# Designing an antibody Fv against the ATP synthase epsilon chain

The target is the ATP synthase epsilon chain from Alteromonadaceae.

Target sequence: MNLDILLPNKVFAKHKNVLRVIVETLEGSYGILPNRRDCTAALAPGILTYEIESGKEIYIAIDQGIVVKKGNDVLVSVRQAIQGIGLSQLREAIKAEFLTLDEKQQEIRFAMDKLESSFLQRLTEFSTGAR

Starting Fv, numbered sequentially along each chain: VH: EVQLVESGGGLVQPGRSLRLSCAASGFTDDVIADHWVRQAPGKGLEWVSGITDSGIVKDYADSVKGRFTISRDNAKNSLYLQMNSLRAEDTALYYCAKDVLTDDDNPILTLYWGQGTLVTVSS VL: DIQMTQSPSSLSASVGDRVTITCRASQSIFLVLNWFQHKPGKAPKLLIYGASNLQSGVPSRFSGSGSGTDFTLTISSLQPEDFATYYCQQTLSFPSMTFGQGTKLEIK

In silico complex, binder last:
């Protein structure tokens, strides 16, 4: 299989002759193999594992994104990816940075919703025609 | 035993071109990228360019982008840096370096270095 | 490009002293920071990987800490062989990378 890992601003990795890819989806761990059917899945923050021809496994911490398998090609598009610091440190980076980013984005969305409601309430009060 | 040997350095005039080579031997681990890193006289280490093991993904420092080209020849197990439009500030010791994933159970990215080849850009 | 700023640029210290070198990234690099020791005429030597993990064969007097943008290398009790130039390095932008400008540690 051919594996491409893309970030918004660059290609993170491109590998040929990948034997398998394991990703974490919203529904759990999922294995991608050469002779399996095409698929698309949403990725949760987690460890992407791929095995190369030498039998060596390579670990990459990924943030949320998508994976697409089309024929012999596997495309992973994620917000961020980290490798090369050891598996325990990759897991720590996921907990500390990727989950925190999700929480911060949820807090921002909540604050924006609250501001929108407050603005609409003020507009209604002001536009009643009672001077 | 792993070994990286740079060559092709020398004295060259500004505006000229030079091609550096790096021959690798003894690498049995998975190499995932190659780099050129330079050190100007009295200065620190500066990453110049990198290329993945596939040869497809390349990147360059802003200071050399558009002038330098990195490439690989997998058949010769060699890395190259084509340096065009050389400037005085490109004077440095140029290292070849390889990113290798070591340790079978907990792969760690380890950078292996050559001895360097000196490039002097002077009128 | 991710900029890496080391402080101080040079430092004088005596054998037995505790030394701290800092490195700041222009944006979050999570834990993707390495520390190298470089002596004249030798290749750079990896000391710390992933911000805080001691490389095999490196003395325990070396330690690293930090995450995000601010990182620290500490040598708890300087030895004569520790006088060298130290570099932080980010590899978050793989295959590109950035070194700090270096910290030269000299004997007082």
């Amino acid at each position: 299989m051919n594996l491409d890992i893309l970030l918004p601003n660059k290609v993170f990795a491109k590998h040929k002759n990948v034997l398998r890819v394991i990703v974490e989806t919203l529904e759990g761990s999922y294995g991608i193999l050469p002779n399996r059917r095409d698929c698309t899945a949403a990725l949760a923050p987690g460890i992407l594992t791929y095995e190369i021809e030498s039998g060596k496994e390579i670990y990459i911490a990924i943030d949320q994104g998508i994976v697409v398998k089309k024929g012999n090609d596997v495309l992973v598009s994620v917000r961020q990816a980290i490798q090369g610091i050891g598996l325990s440190q990759l897991r720590e980076a996921i907990k500390a940075e990727f989950l925190t980013l999700d929480e911060k984005q949820q807090e921002i969305r909540f604050a924006m919703d609250k501001l929108e409601s407050s603005f609409l309430q003020r507009l209604t009060e002001f536009s009643t025609g009672a001077r | 035993e792993v070994q990286l040997v740079e060559s092709g350095g020398g004295l060259v005039q500004p505006g000229r071109s030079l091609r550096l080579s790096c021959a690798a031997s003894g690498f049995t681990d998975d190499v995932i990228a190659d780099h050129w890193v330079r050190q100007a006289p009295g200065k620190g280490l500066e990453w110049v360019s990198g290329i993945t093991d596939s040869g497809i993904v390349k990147d360059y420092a802003d200071s050399v982008k558009g002038r330098f080209t990195i490439s690989r020849d997998n058949a010769k197990n060699s890395l190259y840096l084509q340096m065009n439009s050389l400037r005085a500030e490109d004077t440095a010791l140029y290292y070849c370096a390889k990113d290798v994933l070591t340790d079978d159970d907990n792969p760690i990215l380890t950078l292996y270095w050559g001895q360097g080849t000196l490039v002097t850009v002077s009128s | 490009d991710i900029q890496m700023t080391q402080s101080p640029s040079s430092l004088s210290a005596s054998v037995g002293d505790r030394v701290t070198i800092t490195c700041r990234a222009s944006q979050s690099i999570f834990l993707v920071l390495n520390w190298f020791q470089h002596k004249p005429g030798k290749a750079p030597k990896l000391l710390i990987y992933g911000a805080s993990n001691l490389q095999s064969g490196v003395p325990s007097r070396f330690s690293g800490s930090g995450s995000g943008t601010d990182f620290t290398l500490t040598i708890s009790s300087l030895q004569p062989e520790d006088f060298a130039t130290y570099y932080c390095q980010q590899t978050l932008s793989f295959p590109s990378m950035t070194f700090g400008q270096g910290t030269k540690l000299e004997i007082k």

All structures and outcomes here are computed predictions, and none has been checked by experiment.

## Step 1: VL L92N

VL L92, in CDR-L3, lightly brushes the target's loop residues Q80, A81 and I82. How does asparagine here compare with the parent, the best design so far?

This replacement is expected to reduce affinity sharply, so the starting design remains the parent. The variant cannot be placed reliably on the target. A polar amide may be a poor substitute for leucine beside the hydrophobic I82.

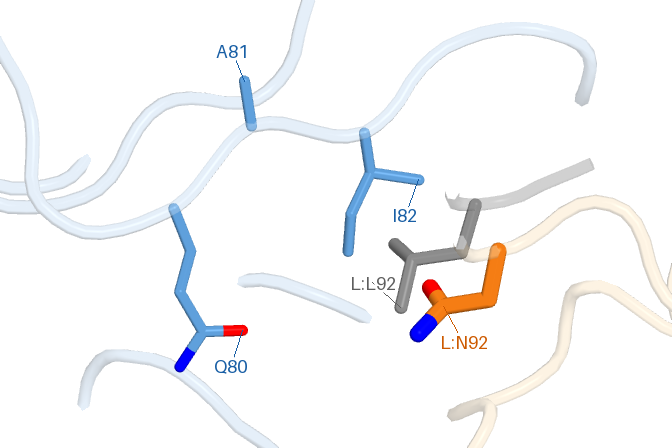
VL L92N near target Q80, A81 and I82, with the old side chain in gray, the new one in orange and the target's residues in blue. In every panel, a dashed line is a polar contact in that particular model; only those that persist from model to model count as bonds in the text.

## Step 2: VH D103L, VH N106P and VL L92P

In CDR-H3, VH D103 grazes target K56, while VH N106 rests on G86 and hydrogen-bonds to the backbone of L87. VL L92 brushes Q80 to I82. What happens with leucine at the first position and proline at the other two?

A large reduction in affinity is expected, and the parent stays. No dependable binding arrangement emerges. Proline restricts the backbone and cannot donate a hydrogen bond, which could disturb either loop, but the three effects cannot be separated.

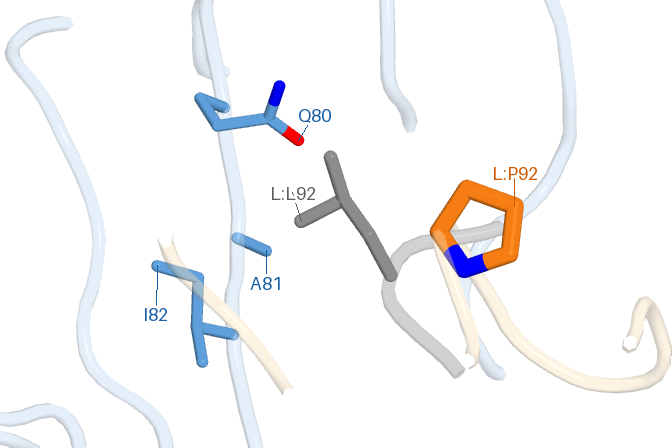
VL L92P near target Q80, A81 and I82, with the variant laid onto the parent's pose.

## Step 3: VL F30Y, Y49E and L92T

VL F30, in CDR-L1, lies against target Q80, I82 and E97. The framework residue VL Y49 covers I85, and VL L92 sits at the edge of I82. How does the Fv fare with all three made more polar?

The combination is expected to reduce affinity and is dropped. Its placement is uncertain. Added polarity may suit the two target isoleucines poorly, though no single replacement can be blamed.

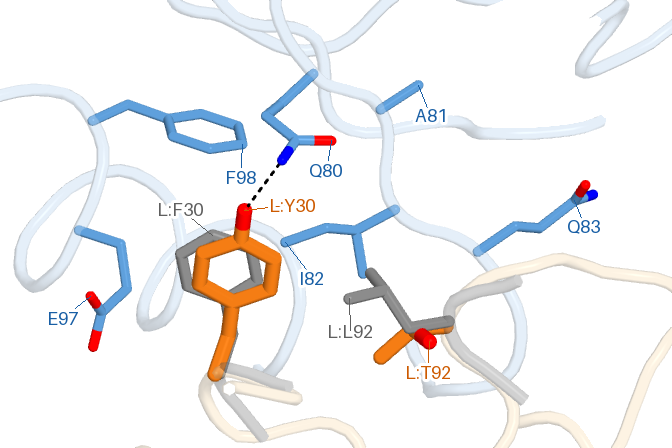
VL F30Y and L92T with target Q80 to Q83, E97 and F98.

## Step 4: VL L31F

VL L31, in CDR-L1, meets target E92 and A93 in a helical region. What does a larger, aromatic side chain do here?

Phenylalanine is expected to reduce affinity greatly, so leucine is kept. The model finds no convincing fit for the variant. Both residues are hydrophobic, which suggests a problem of shape: a rigid ring may not fit against the helix.

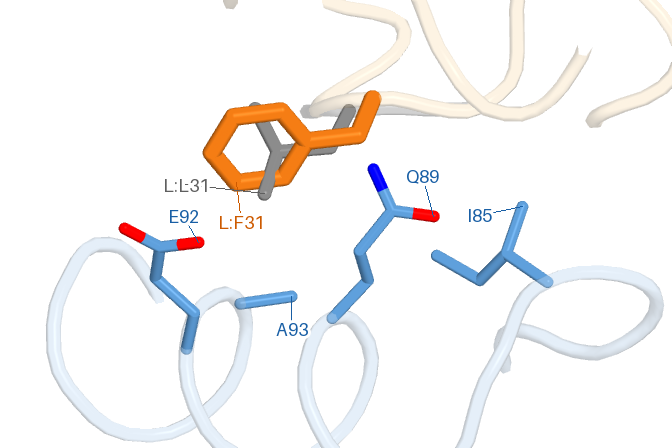
VL L31F with target I85, Q89, E92 and A93.

## Step 5: VH I108Y, VL N53S and VL P95S

VH I108, in CDR-H3, just reaches target G84. VL N53, in CDR-L2, leans on Q89, and VL P95, in CDR-L3, has no lasting contact. What follows from a tyrosine and two serines?

Together they are expected to reduce affinity, and the parent is unchanged. The complex is too uncertain to show new contacts. Crowding near G84, a shorter reach toward Q89 and a looser CDR-L3 are all possible causes.

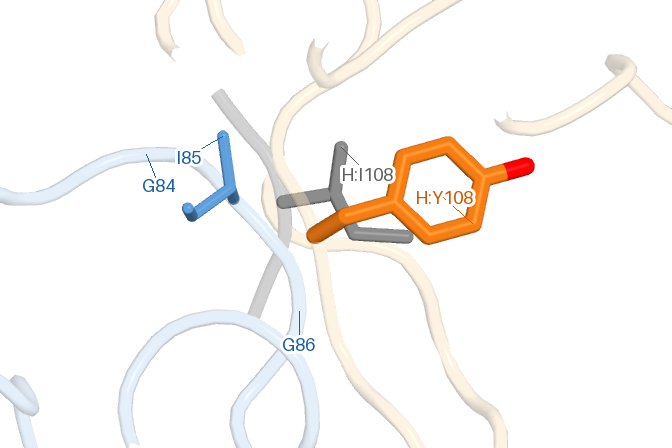
VH I108Y beside target G84, I85 and G86.

## Step 6: VL S93F

VL S93, in CDR-L3, hydrogen-bonds to target K10 through its own backbone. Does the side chain matter, if it becomes phenylalanine?

It appears to: the replacement is expected to reduce affinity and is not kept. The variant has no well-defined position on the target. A backbone bond still depends on where the loop sits, and a bulky ring may displace it.

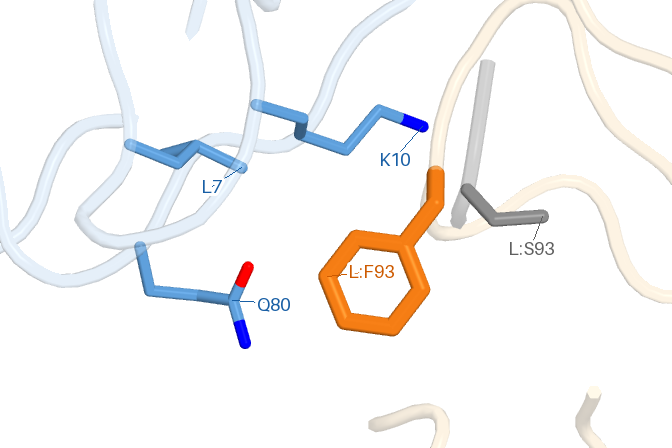
VL S93F near target L7, K10 and Q80.

## Step 7: VH I32P

VH I32, in CDR-H1, makes only a glancing contact with target Q83. What is the effect of proline here?

Affinity is expected to stay about the same, and the parent is retained. Proline has no steady contact with the target, so the touch on Q83 probably contributes little.

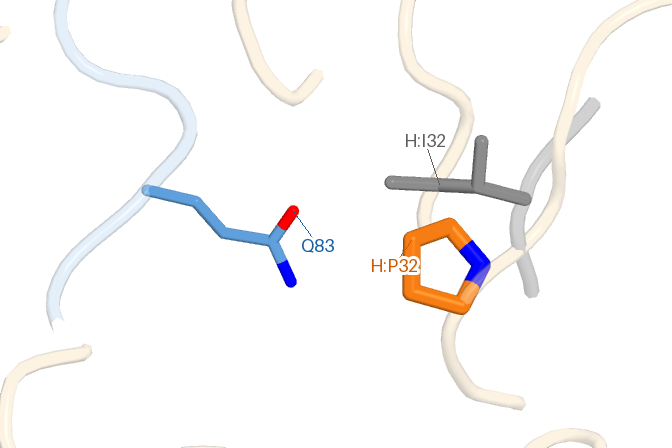
VH I32P near target Q83.

## Step 8: VL L92I

VL L92 still skims target Q80, A81 and I82. Can its isomer, isoleucine, stand in for it?

Even this conservative replacement is expected to reduce affinity, so leucine stays. No reliable pose is found. Hydrophobicity alone seems insufficient here, and branching next to the backbone may fit badly. Leucine's faint contacts do not explain such sensitivity.

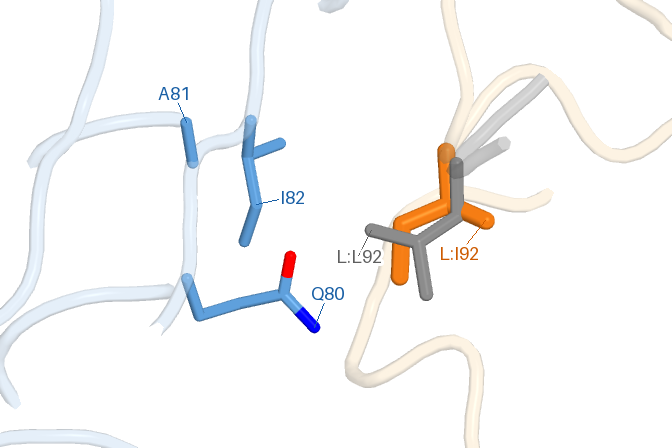
VL L92I beside target Q80, A81 and I82.

## Step 9: VH P107N

VH P107, in CDR-H3, sits against Y59 on a target strand. What happens when its ring gives way to asparagine?

The replacement is expected to enhance affinity greatly, and this variant becomes the parent. The pose shifts, with VH N107 lying on target I85 and hydrogen-bonding to the backbone of G86. VH N106 leaves G86 and takes over the contact with Y59. VH I108 settles on Q83 and forms a backbone-to-backbone hydrogen bond with G84.

In exchange, VH D30 loses its close contact with K56, and VH L101 loses its backbone bond to that residue. Removing proline probably frees CDR-H3 to follow the target's loop, whose glycines leave the backbone accessible.

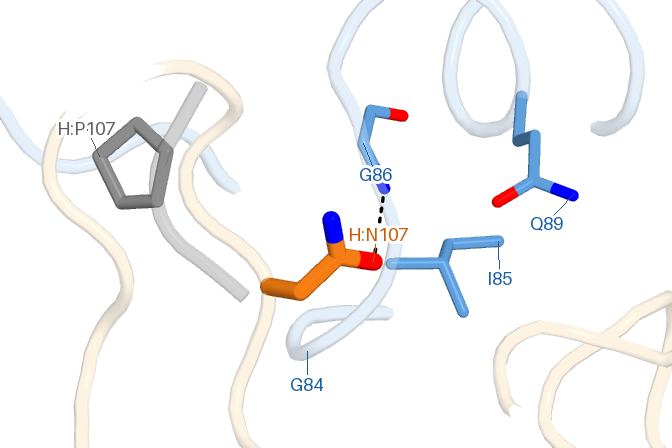
VH P107N with target G84, I85, G86 and Q89, the old binder laid onto the new pose.

## Step 10: VH N106D

VH N106 now hydrogen-bonds to the backbone of target E57 and rests on Y59. How does aspartate, nearly identical in shape, compare?

A steep reduction in affinity is expected, so asparagine remains. The variant cannot be positioned with confidence. Aspartate's side chain cannot donate a hydrogen bond to a backbone carbonyl, and it brings negative charge near E57. Either could account for the loss.

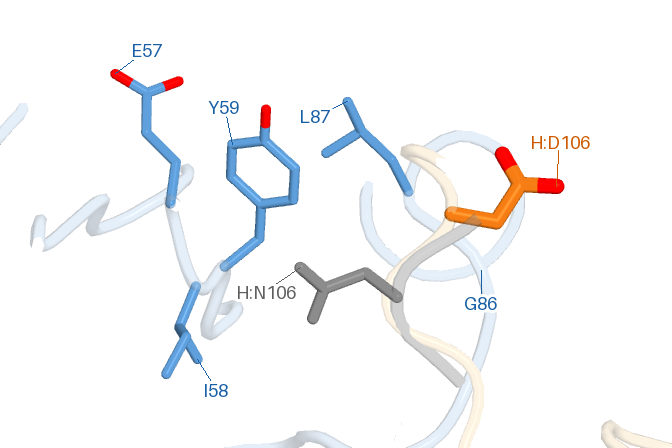
VH N106D with target E57, I58, Y59, G86 and L87.

## Step 11: VH V57L

VH V57, in CDR-H2, contacts K14 on a strand near the target's N-terminus. What does one more carbon do?

Leucine is expected to enhance affinity and is carried into the new parent. It keeps the contact with K14 and also reaches V11 and A13. The longer side chain probably covers this small hydrophobic patch more fully.

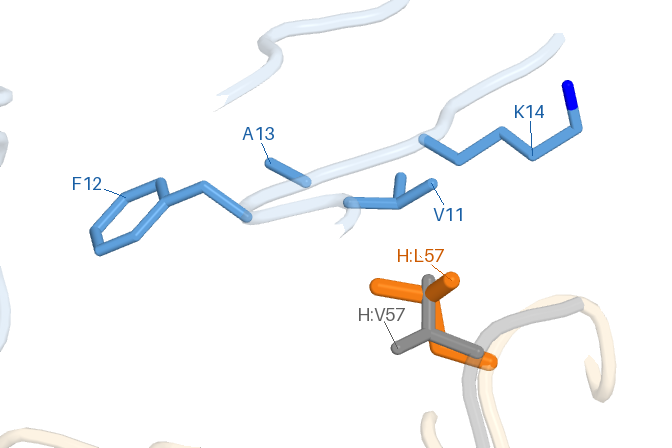
VH V57L against target V11, F12, A13 and K14.

## Step 12: VH D30G, VH L101I and VL F30L

VH D30, in CDR-H1, grazes target K56, and VH L101, in CDR-H3, grazes E57 and I58. VL F30 spreads across Q80, I82, E97 and F98. How do glycine, isoleucine and leucine serve in their places?

The set is expected to reduce affinity substantially and is discarded. VH G30 still skims K56, and VH I101 fits against K56 and I58. VL L30, however, holds only I82 and E97, and VL L92 loses the contact it had developed with I82. Thinner coverage around I82 is a plausible cause, although the replacements are not tested separately.

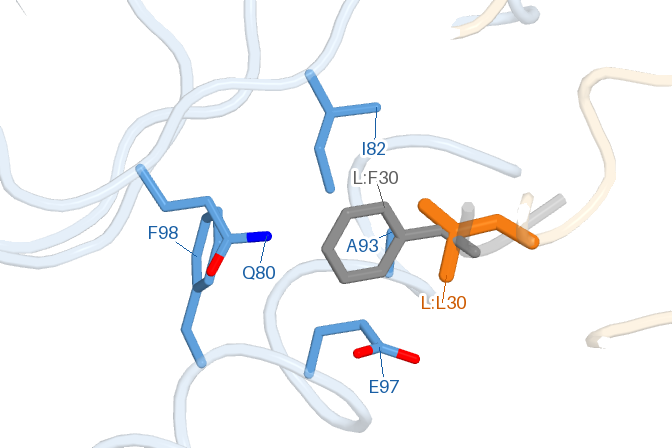
VL F30L with target Q80, I82, A93, E97 and F98.

## Step 13: VL S28E

VL S28, in CDR-L1, has no persistent contact with the target. What does a negative charge do here?

Little change in affinity is expected, and the parent keeps serine. The glutamate lies close to target E97, a like charge. At the rim of the interface, water may screen the repulsion.

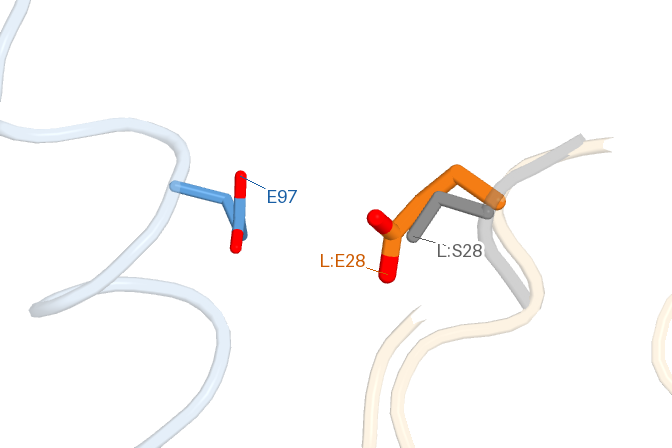
VL S28E near target E97.

## Step 14: VH T52N, S54D and I56S

In CDR-H2, VH T52 makes no steady contact, VH S54 brushes target K14, and VH I56 lies along K14, H15 and K16. What comes of replacing all three?

This trio is expected to enhance affinity, and it enters the parent. VH N52 and VH S56 both hydrogen-bond to the backbone of K14, and VH S56 also rests against that residue. VH D54 bonds to the backbone of K16. Both it and the unchanged VH D53 lie against H15 and hydrogen-bond to it, while VH D105 gains contact with G86.

Short polar side chains seem well matched to the exposed backbone and histidine at this strand's end. The credit belongs to the group, since none is tried alone.

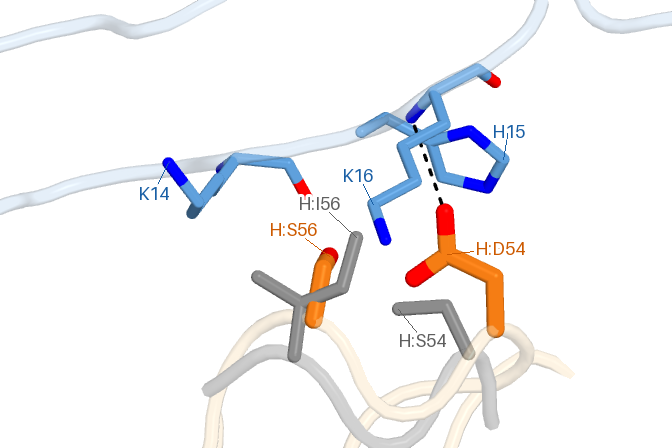
VH I56S and S54D with target K14, H15 and K16.

## Step 15: VH D30V, VH N106G and VL S93E

VH D30 lightly touches target K56. VH N106 hydrogen-bonds to the backbones of E57 and Y59 and lies against Y59, while VL S93 bonds to K10. What do valine, glycine and glutamate make of these sites?

Affinity is expected to be greatly reduced, so the parent stands. VH V30 contacts I52 and K56, and VL E93 bonds to K10 through its backbone, but VH G106 only skims K56 and E57. VH N107 picks up Y59, and VH L109 gains a backbone bond with G84. Meanwhile, VH D54 loses H15 and VH D105 loses its backbone-to-backbone bond with L87.

Removal of the VH N106 amide is a likely contributor, consistent with step 10, though it is not isolated here.

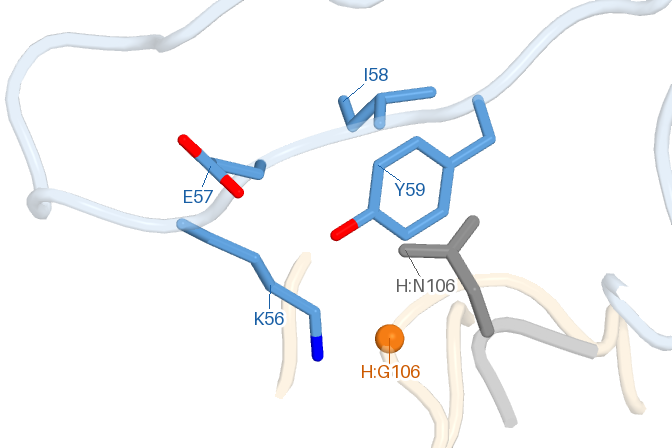
VH N106G near target K56, E57, I58 and Y59.

## Step 16: VH D29E, VH D30V and VL L92Y

In CDR-H1, VH D29 brushes target S54 and K56, and VH D30 brushes K56. VL L92 rests on I82. How does the Fv respond to glutamate, valine and tyrosine at these positions?

Affinity is expected to be essentially unchanged, and the replacements are not adopted. VH E29 has no steady contact, and VH V30 lies on K56. VL Y92 keeps I82 and adds hydrogen bonds to Q80 and the backbone of A81.

Elsewhere, VH D105 loses its contact with G86 and a bond to the L87 backbone, and VL S93 loses its bond to K10. Gains and losses may cancel. In this setting, VL position 92 can apparently accept a large ring that still covers I82.

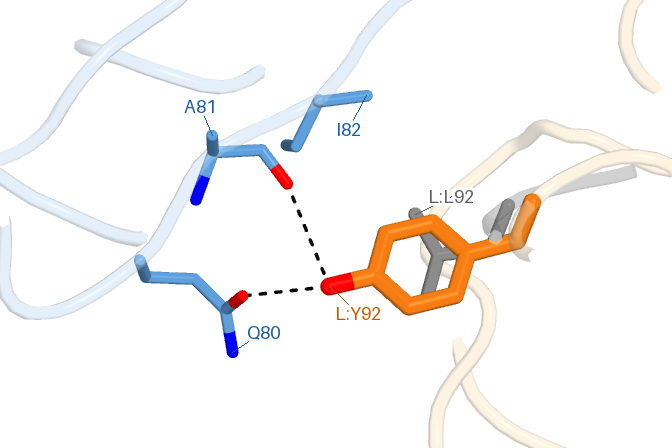
VL L92Y with target Q80, A81 and I82.

## The resulting design

The best design is the one from step 14. It carries VH T52N, S54D, I56S, V57L and P107N, with VL unchanged. Its interface is modelled with confidence, and its affinity is expected to be greatly enhanced over the start.

Final sequence: VH: EVQLVESGGGLVQPGRSLRLSCAASGFTDDVIADHWVRQAPGKGLEWVSGINDDGSLKDYADSVKGRFTISRDNAKNSLYLQMNSLRAEDTALYYCAKDVLTDDDNNILTLYWGQGTLVTVSS VL: DIQMTQSPSSLSASVGDRVTITCRASQSIFLVLNWFQHKPGKAPKLLIYGASNLQSGVPSRFSGSGSGTDFTLTISSLQPEDFATYYCQQTLSFPSMTFGQGTKLEIK

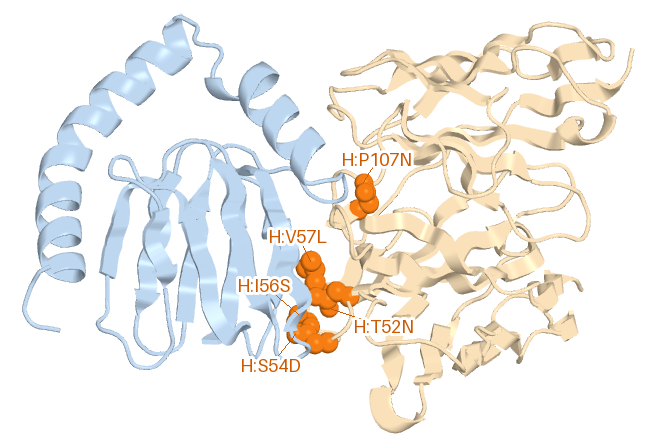
The whole final complex, with the target in pale blue, the binder in pale orange and the side chains that differ from the start as orange spheres.

## What this target wants from a binder

The predictions favor a CDR-H3 that hydrogen-bonds to the target's backbone. VH D105, N107 and I108 follow the stretch from Q83 to L87, while VH N106 holds E57 and Y59. Asparagine is favored at both VH 106 and 107, over aspartate at the former and proline at the latter.

In CDR-H2, they favor leucine at VH 57 to cover target V11 and A13. Beside it, the short polar group of VH N52, D53, D54 and S56 engages K14 to K16.

In VL, they favor keeping F30 and L92 against target I82, L31 by the helix and the small S93 at K10. Phenylalanine at VL 31 or 93, and asparagine or isoleucine at VL 92, are best avoided, as each alone is expected to reduce affinity. The replacements tried at the peripheral positions VH 32 and VL 28 make little predicted difference.